The chemical problem at this site was to complement a largely helical surface on which several glutamates lie close to an arginine and a histidine. The target was a copper chaperone from Actinomycetota, possibly a single domain of it, and the binder was an antibody Fv. Every structure and binding outcome here came from computation rather than experiment.

Target sequence: MSEQTYTVTGMTCDHCVRSVTEEIGGIDGVTGVVVDLPTGKVTVRSGTALDVADVRGAVEEAGYELTA

Starting Fv, numbered sequentially along each chain: VH: EVQLVQSGAEVKKPGASVKVSCKASGYTFTDSSIHWVRQAPGQGLEWIGYIIVRRGRTTYRRKFQGRVTMTADTSTSTVYMELSSLRSEDTAVYYCARKERIPGEPRYLDYWGQGTLVTVSS VL: DVQVTQSPSSLSASVGDRVTITCRSSQSIEENYGFKGLSWYLHKPGKAPQLLIYEISNRLSGVPDRFSGSGSGTDFTLTISSLQPEDFATYYCQQDLIFTSTFGQGTKVEIK

A model of the two together, with the target as the first chain:
Amino acid sequence: MSEQTYTVTGMTCDHCVRSVTEEIGGIDGVTGVVVDLPTGKVTVRSGTALDVADVRGAVEEAGYELTA
Amino acid sequence: EVQLVQSGAEVKKPGASVKVSCKASGYTFTDSSIHWVRQAPGQGLEWIGYIIVRRGRTTYRRKFQGRVTMTADTSTSTVYMELSSLRSEDTAVYYCARKERIPGEPRYLDYWGQGTLVTVSS
Amino acid sequence: DVQVTQSPSSLSASVGDRVTITCRSSQSIEENYGFKGLSWYLHKPGKAPQLLIYEISNRLSGVPDRFSGSGSGTDFTLTISSLQPEDFATYYCQQDLIFTSTFGQGTKVEIK
């Protein structure tokens, strides 16, 4: 069980949160996604640690940018 | 013009499987998810699950987990829903419906297929 | 799983009547990070369901302005301000959580 927090820029609304949640939630092994819209922090729970490249790909597919 | 065209009616026996197709046109297929909703005779609408077309990711209502499989074929712009171990209570009209996935925009089921009657009888 | 209950299950009304249908969910809409995944549909026998209202109160393009939606938390309302002959149908609310969705059991609006 792993929990990692990322910073995503470009999210300005509820639909942005939905988009990021759906894309990250679709990565194999992800069991939870929590987005803090004001700070851009995205906390991801998974069975094993995720490859940051997969998370970046999901964030970019959602239309946003992973900065940390 | 957006269209979702489903395969024709099916008659099946208990224990069999059915595979319903939903062919999309008039939009960028990979920018969508396809949801499946059914209505049994005299009953309300029941959500089954969805597939995110681009990545082939699926989410199913718990009731259907283990009996339903959804797939997408981007070369034909078609989604399939297969329901196995059919029972008489699976008799229903099955609808596919589109949810467009544009970043930052609202998401809703705006276009629906015409429905496919699946009858399960002994 | 989320439970969604509509009230009433059916009603009889005349053309020109104001009709109000309510939808109650077991889970607050605010708990989904403010995402307003509550929609209303019209369904007639032999036809596909038709979206009327999305995100609680937004009319889909082409939907007449006699249809309006409101509500918050767990309680939501569809109002038809002046019922027309084409409005006799069954109405469903749907709570759309990102990874699951639930329809209410439906409200049948019949001609009196």

In the starting model, heavy-chain arginines paired with target Glu22, Glu23 and Glu61, while the light chain surrounded target Arg18 and reached His15. A script applied mutations to the best design so far, called the reference.

Design 1 changed heavy-chain arginine 57 to leucine, glutamate 105 to asparagine and proline 106 to leucine, and was predicted to be deleterious. No reliable pose emerged. Arg57 had held target Glu23 through a salt bridge and a hydrogen bond to its backbone, neither of which a leucine side chain can supply.

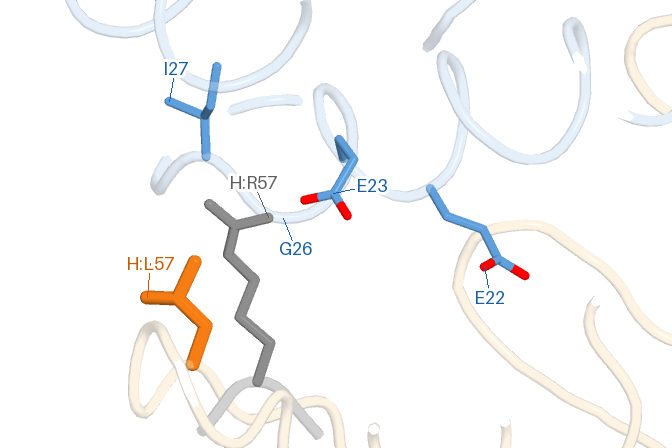
Heavy-chain arginine 57 to leucine, with the old side chain gray, the new one orange, and target Glu22, Glu23 and Gly26 blue. Dashes in these pictures mark polar contacts in a single prediction; the text counts only contacts that most of the models share.

Design 2, heavy-chain arginine 57 to lysine and proline 106 to serine, was predicted to be neutral and was not kept. Lys57 still lay against target Gly26 but gave up Glu23, while Ser106 added a hydrogen bond to target His15. These changes may have offset each other.

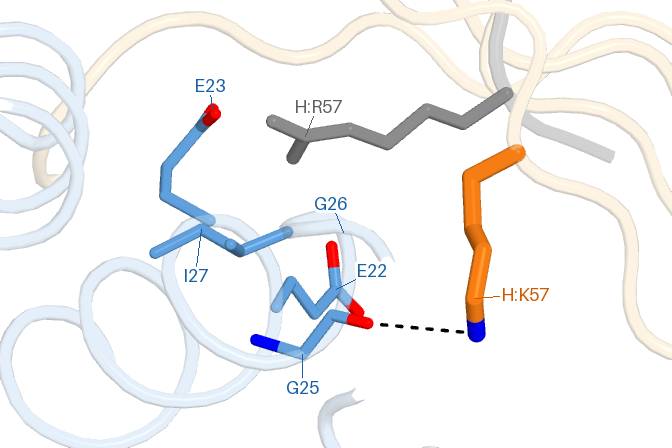
Heavy-chain arginine 57 to lysine, near target Glu23 and Gly26.

Design 3 paired heavy-chain arginine 107 to histidine with light-chain glutamate 55 to lysine, for a predicted loss. Arg107 had bonded to target Ser19 and Glu22, and Glu55 to target His15. The new pose was uncertain, but a shorter, mostly uncharged histidine would probably forfeit the Glu22 salt bridge.

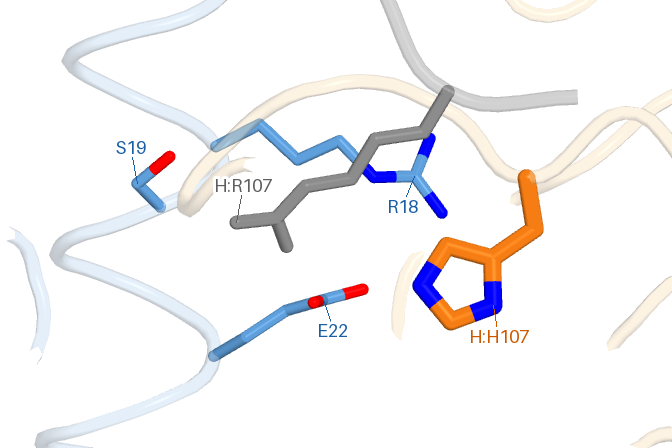
Heavy-chain arginine 107 to histidine, overlaid on the reference pose with target Arg18, Ser19 and Glu22.

In design 4, heavy-chain proline 103 to tryptophan and arginine 107 to lysine, with light-chain phenylalanine 35 to glutamine, were predicted to diminish binding sharply. Pro103 had rested on target Ala62 and Gly63, and Phe35 on target Arg18. Crowding and lost aromatic packing were plausible causes, though no dependable pose showed them.

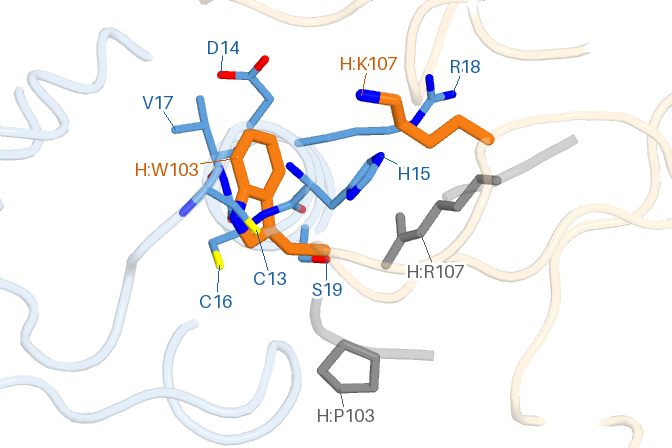
Heavy-chain proline 103 to tryptophan and arginine 107 to lysine, overlaid on the reference pose with target Cys13 through Ser19.

Design 5 combined heavy-chain glutamate 105 to glycine with light-chain glutamate 55 to leucine and aspartate 96 to phenylalanine, and was predicted to be deleterious. Its geometry was unresolved, but the hydrophobic replacements could reproduce neither Glu55's hydrogen bond to target His15 nor Asp96's salt bridge to target Arg18.

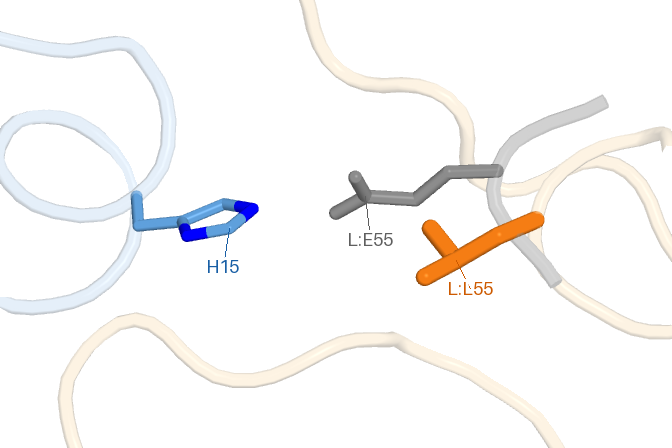
Light-chain glutamate 55 to leucine, beside target His15.

Heavy-chain arginine 55 to tyrosine and glutamate 105 to threonine gave design 6 a predicted loss. The original residues had only grazed target Glu23 and His15, respectively. With no trustworthy new pose, the contacts did not explain the result.

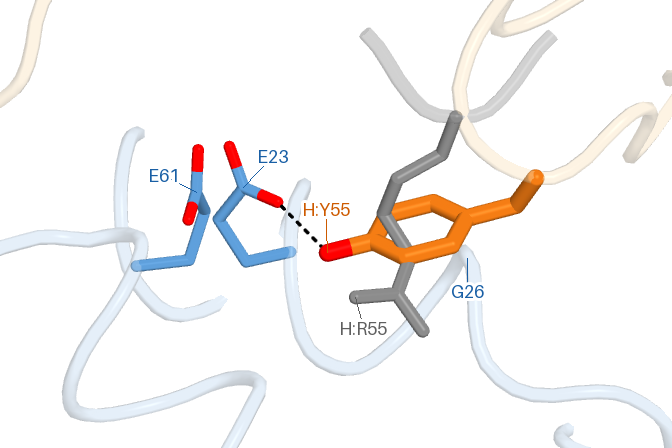
Heavy-chain arginine 55 to tyrosine, with target Glu23, Gly26 and Glu61.

Design 7 carried heavy-chain arginine 101 to glutamine and arginine 107 to proline, plus light-chain tyrosine 33 to phenylalanine, and was predicted to diminish binding. Both arginines had paired with target Glu22, and Arg101 also with Glu23. Removing both charges may have left these acids poorly compensated, although the Fv could not be placed reliably.

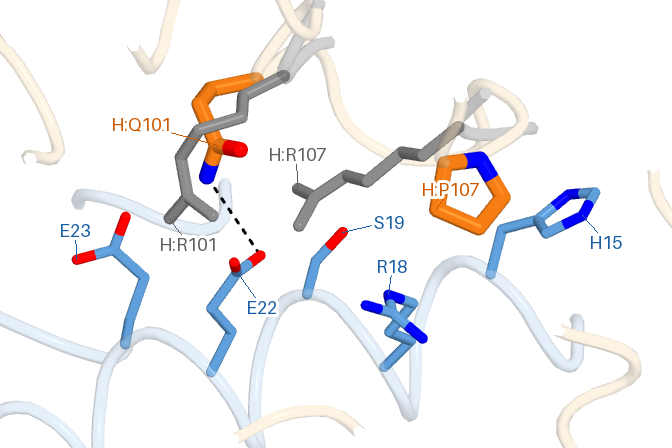
Heavy-chain arginine 107 to proline and arginine 101 to glutamine, near target Arg18, Glu22 and Glu23.

Design 8, light-chain tyrosine 33 to asparagine and isoleucine 98 to lysine, was a predicted loss. Tyr33 had covered target Val17, and Ile98 had nestled against target Arg18, Thr21 and Glu22. The pose was uncertain; polar replacements probably weakened this packing, with lysine also bringing a like charge toward Arg18.

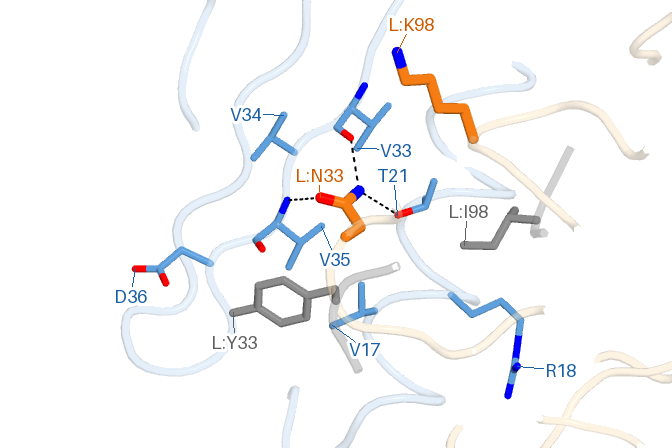
Light-chain tyrosine 33 to asparagine and isoleucine 98 to lysine, with target Val17, Arg18 and Thr21.

Design 9 changed heavy-chain tyrosine 50 to lysine, arginine 55 to lysine and arginine 107 to proline. It was predicted to be beneficial and became the reference. Lys50 and Lys55 turned marginal contacts into salt bridges with target Glu22 and Glu23, respectively, although Lys50 also sat near target Arg18. Pro107 gave up the bonds to target Ser19 and Glu22 but lay against His15 and Arg18 without charge repulsion. Proline may have been affordable here, unlike in design 7, because heavy-chain Arg101 remained and Lys50 supplied another partner for Glu22.

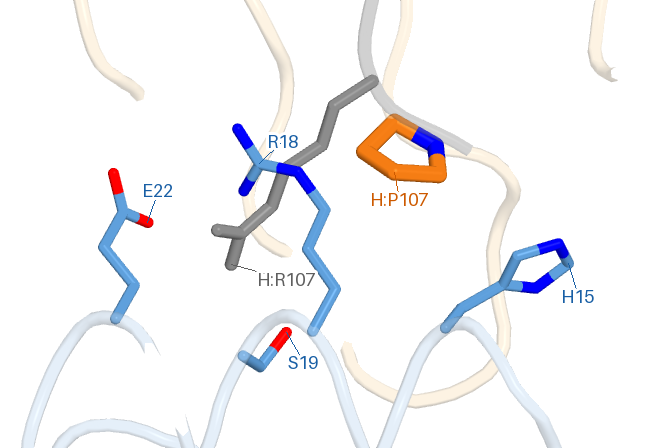
Heavy-chain arginine 107 to proline, with target His15, Arg18, Ser19 and Glu22.

In design 10, light-chain glycine 37 to aspartate and isoleucine 98 to leucine were predicted to be deleterious. Asp37 scarcely reached target Arg18. Leu98 kept isoleucine's packing partners but lost its backbone hydrogen bond to Arg18, while light-chain Asp96 gained one. Light-chain Phe99 also left target Thr21, suggesting a less favorable fit of this loop.

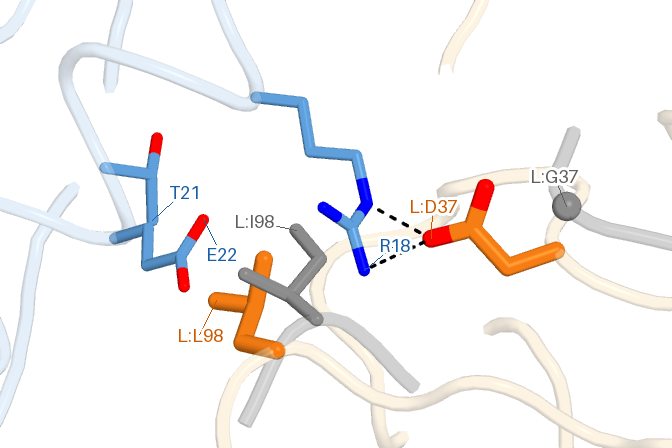
Light-chain isoleucine 98 to leucine and glycine 37 to aspartate, near target Arg18, Thr21 and Glu22.

Design 11, heavy-chain valine 53 to leucine and arginine 57 to phenylalanine, brought a large predicted loss. Val53 had made no steady contact, whereas Arg57 had bonded to target Glu23 and the Glu22 backbone. No reliable pose formed, perhaps because this reference depended on those polar links.

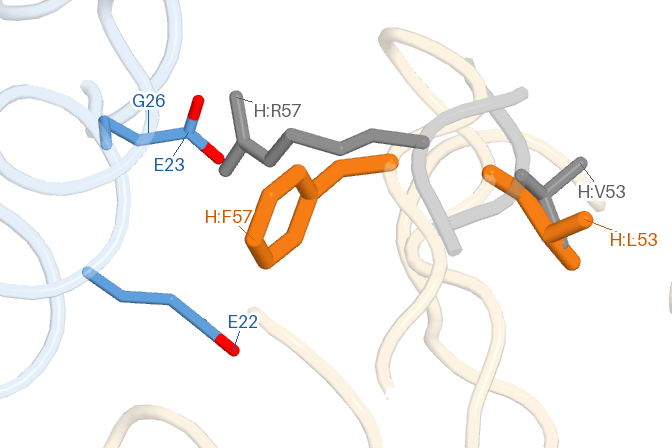
Heavy-chain arginine 57 to phenylalanine and valine 53 to leucine, overlaid on the reference pose with target Glu22, Glu23 and Gly26.

Design 12 joined heavy-chain arginine 57 to phenylalanine and glycine 104 to aspartate with light-chain isoleucine 98 to leucine, and was predicted to be strongly deleterious. Besides removing Arg57's salt bridge, it may have disturbed the backbone hydrogen bonds from Gly104 to target His15 and from Ile98 to target Arg18. The model was too uncertain to tell.

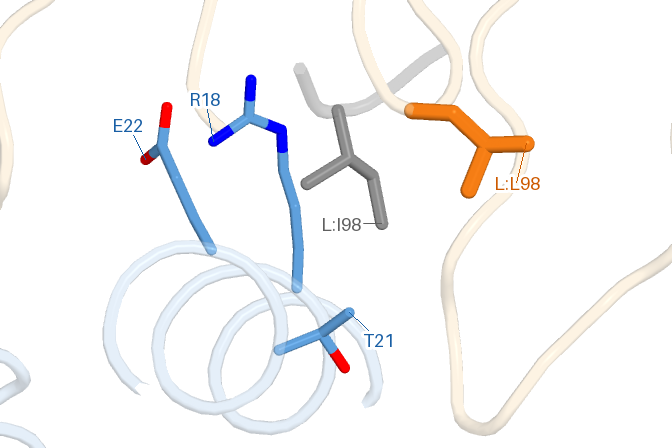
Light-chain isoleucine 98 to leucine, overlaid on the reference pose with target Arg18, Thr21 and Glu22.

Heavy-chain arginine 57 to phenylalanine with light-chain serine 101 to isoleucine, design 13, was predicted to diminish binding greatly. Ser101 had no stable target contact, and the pose was again unresolved. Loss of the Arg57 bridge to target Glu23 was the recurring suspect, though never tested alone.

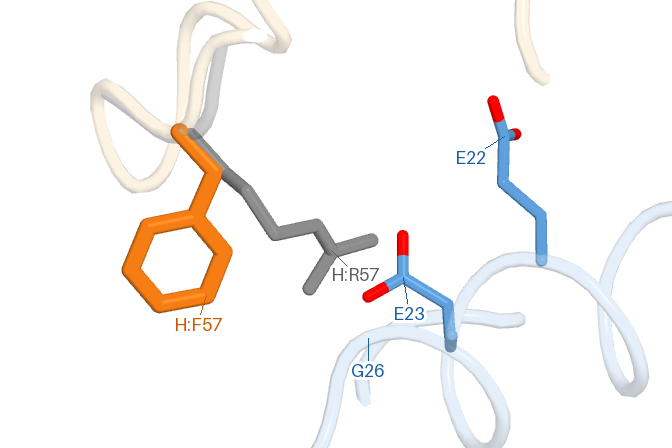
Heavy-chain arginine 57 to phenylalanine, overlaid on the reference pose with target Glu22, Glu23 and Gly26.

Design 14 changed heavy-chain arginine 54 to glutamate and arginine 101 to asparagine, and light-chain phenylalanine 99 to asparagine, for a large predicted loss. The arginines had paired with target Glu61, Glu22 and Glu23, and Phe99 had covered target Thr21, Glu22 and Gly25. Although no pose was dependable, Glu54 would probably repel Glu61, compounding the lost bridges and packing.

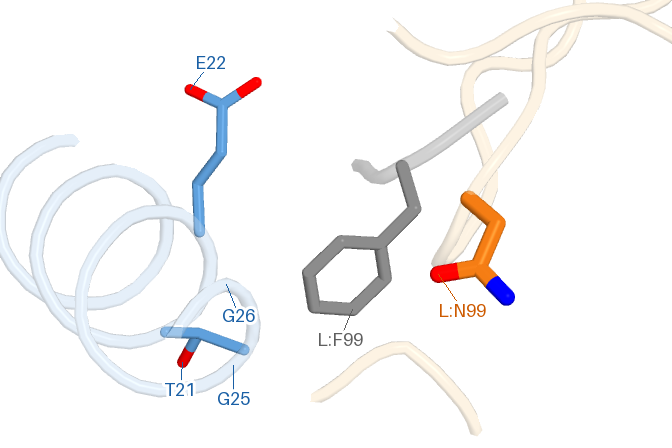
Light-chain phenylalanine 99 to asparagine, overlaid on the reference pose with target Thr21, Glu22 and Gly25.

Design 15 combined heavy-chain isoleucine 52 to arginine and glycine 104 to aspartate with light-chain glycine 37 to aspartate. It was predicted to boost binding and became the reference. Where Ile52 had simply leaned on target Glu22, Arg52 formed salt bridges with Glu22 and Glu23 and touched Glu61. Asp37 now paired with target Arg18, and Asp104 traded a backbone bond to target His15 for packing on Cys13. Heavy-chain Arg54 exchanged its salt bridge with target Glu61 for backbone hydrogen bonding. Better charge matching probably helped, but no single mutation could be credited.

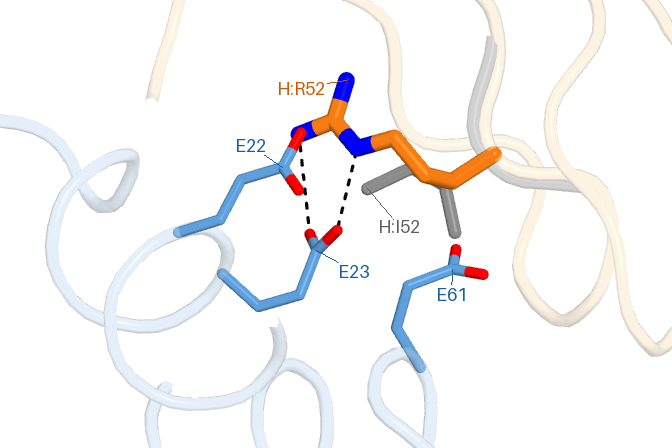
Heavy-chain isoleucine 52 to arginine, with the earlier binder overlaid on this design's pose beside target Glu22, Glu23 and Glu61.

Design 16 changed heavy-chain valine 53 to leucine and arginine 57 to phenylalanine, giving a large predicted gain and a new reference. Phe57 relinquished arginine's bonds to target Glu23 and Glu61 and settled against target Gly57 and Glu61, where glycine's lack of a side chain can let a ring approach closely. Leu53, like valine, only brushed Glu61. The same pair had produced a large predicted loss in design 11, so the mutations of design 15 had changed its effect. Plausibly, heavy-chain Arg52 now satisfied target Glu23, freeing position 57 for packing.

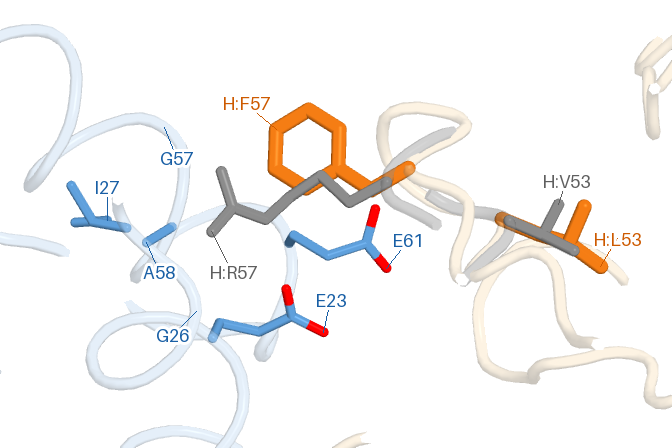
Heavy-chain arginine 57 to phenylalanine and valine 53 to leucine, with target Glu23, Gly57, Ala58 and Glu61.

Design 17, heavy-chain lysine 99 to methionine with light-chain leucine 97 to glycine, was predicted to be beneficial and was kept. Neither new residue made steady target contact. Leu97 had only skimmed target Arg18, but Lys99 had held a positive charge near it, so methionine may have relieved repulsion. Elsewhere, heavy-chain Lys55 and Pro106 gained packing on target Glu60 and His15, and heavy-chain Arg101 bonded to the target Glu61 backbone.

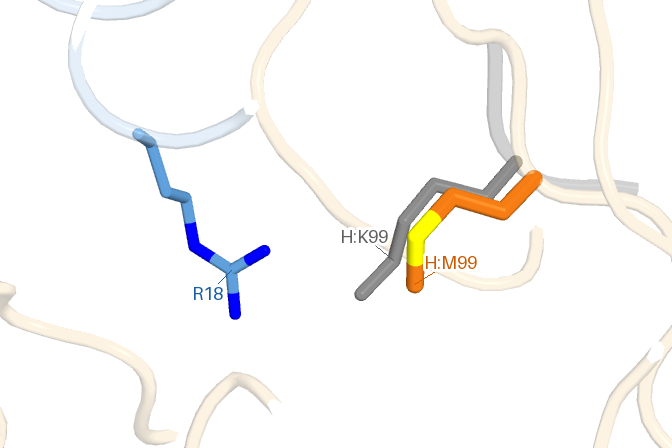
Heavy-chain lysine 99 to methionine, near target Arg18.

Design 17 was the best overall, carrying the mutations of designs 9, 15, 16 and 17. It had a confidently modelled interface and a large predicted gain over the start.

Final Fv: VH: EVQLVQSGAEVKKPGASVKVSCKASGYTFTDSSIHWVRQAPGQGLEWIGKIRLRKGFTTYRRKFQGRVTMTADTSTSTVYMELSSLRSEDTAVYYCARMERIPDEPPYLDYWGQGTLVTVSS VL: DVQVTQSPSSLSASVGDRVTITCRSSQSIEENYGFKDLSWYLHKPGKAPQLLIYEISNRLSGVPDRFSGSGSGTDFTLTISSLQPEDFATYYCQQDGIFTSTFGQGTKVEIK

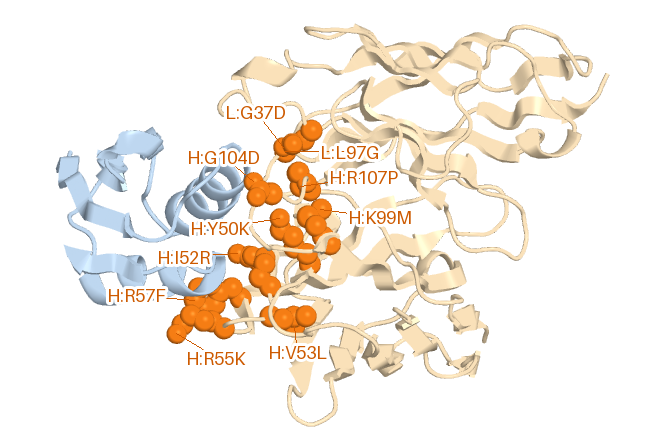
The whole final complex, with the target pale blue, the binder pale orange and side chains that differ from the start as orange spheres.

The predictions favored positive side chains facing the target's acids: heavy-chain Lys50, Arg52 and Arg101 around Glu22, the arginines also reaching Glu23, and Lys55 at Glu60. Heavy-chain residues 54 to 56 added backbone hydrogen bonds to target Glu61. Around target Arg18, they favored the carboxylates of light-chain Asp37 and Asp96, with uncharged residues at heavy-chain 99 and 107. Light-chain Tyr33, Phe35, Ile98 and Phe99 supplied aromatic and aliphatic packing along that helix, and light-chain Glu55 a hydrogen bond to target His15. Phenylalanine at heavy-chain 57, together with Leu53, was favored only once Arg52 and its companion mutations were present. Because mutations came in groups, the cautions remain inferences: avoid stripping the target's glutamates of positive partners, reversing charges at established contacts, or making the light-chain packing residues polar.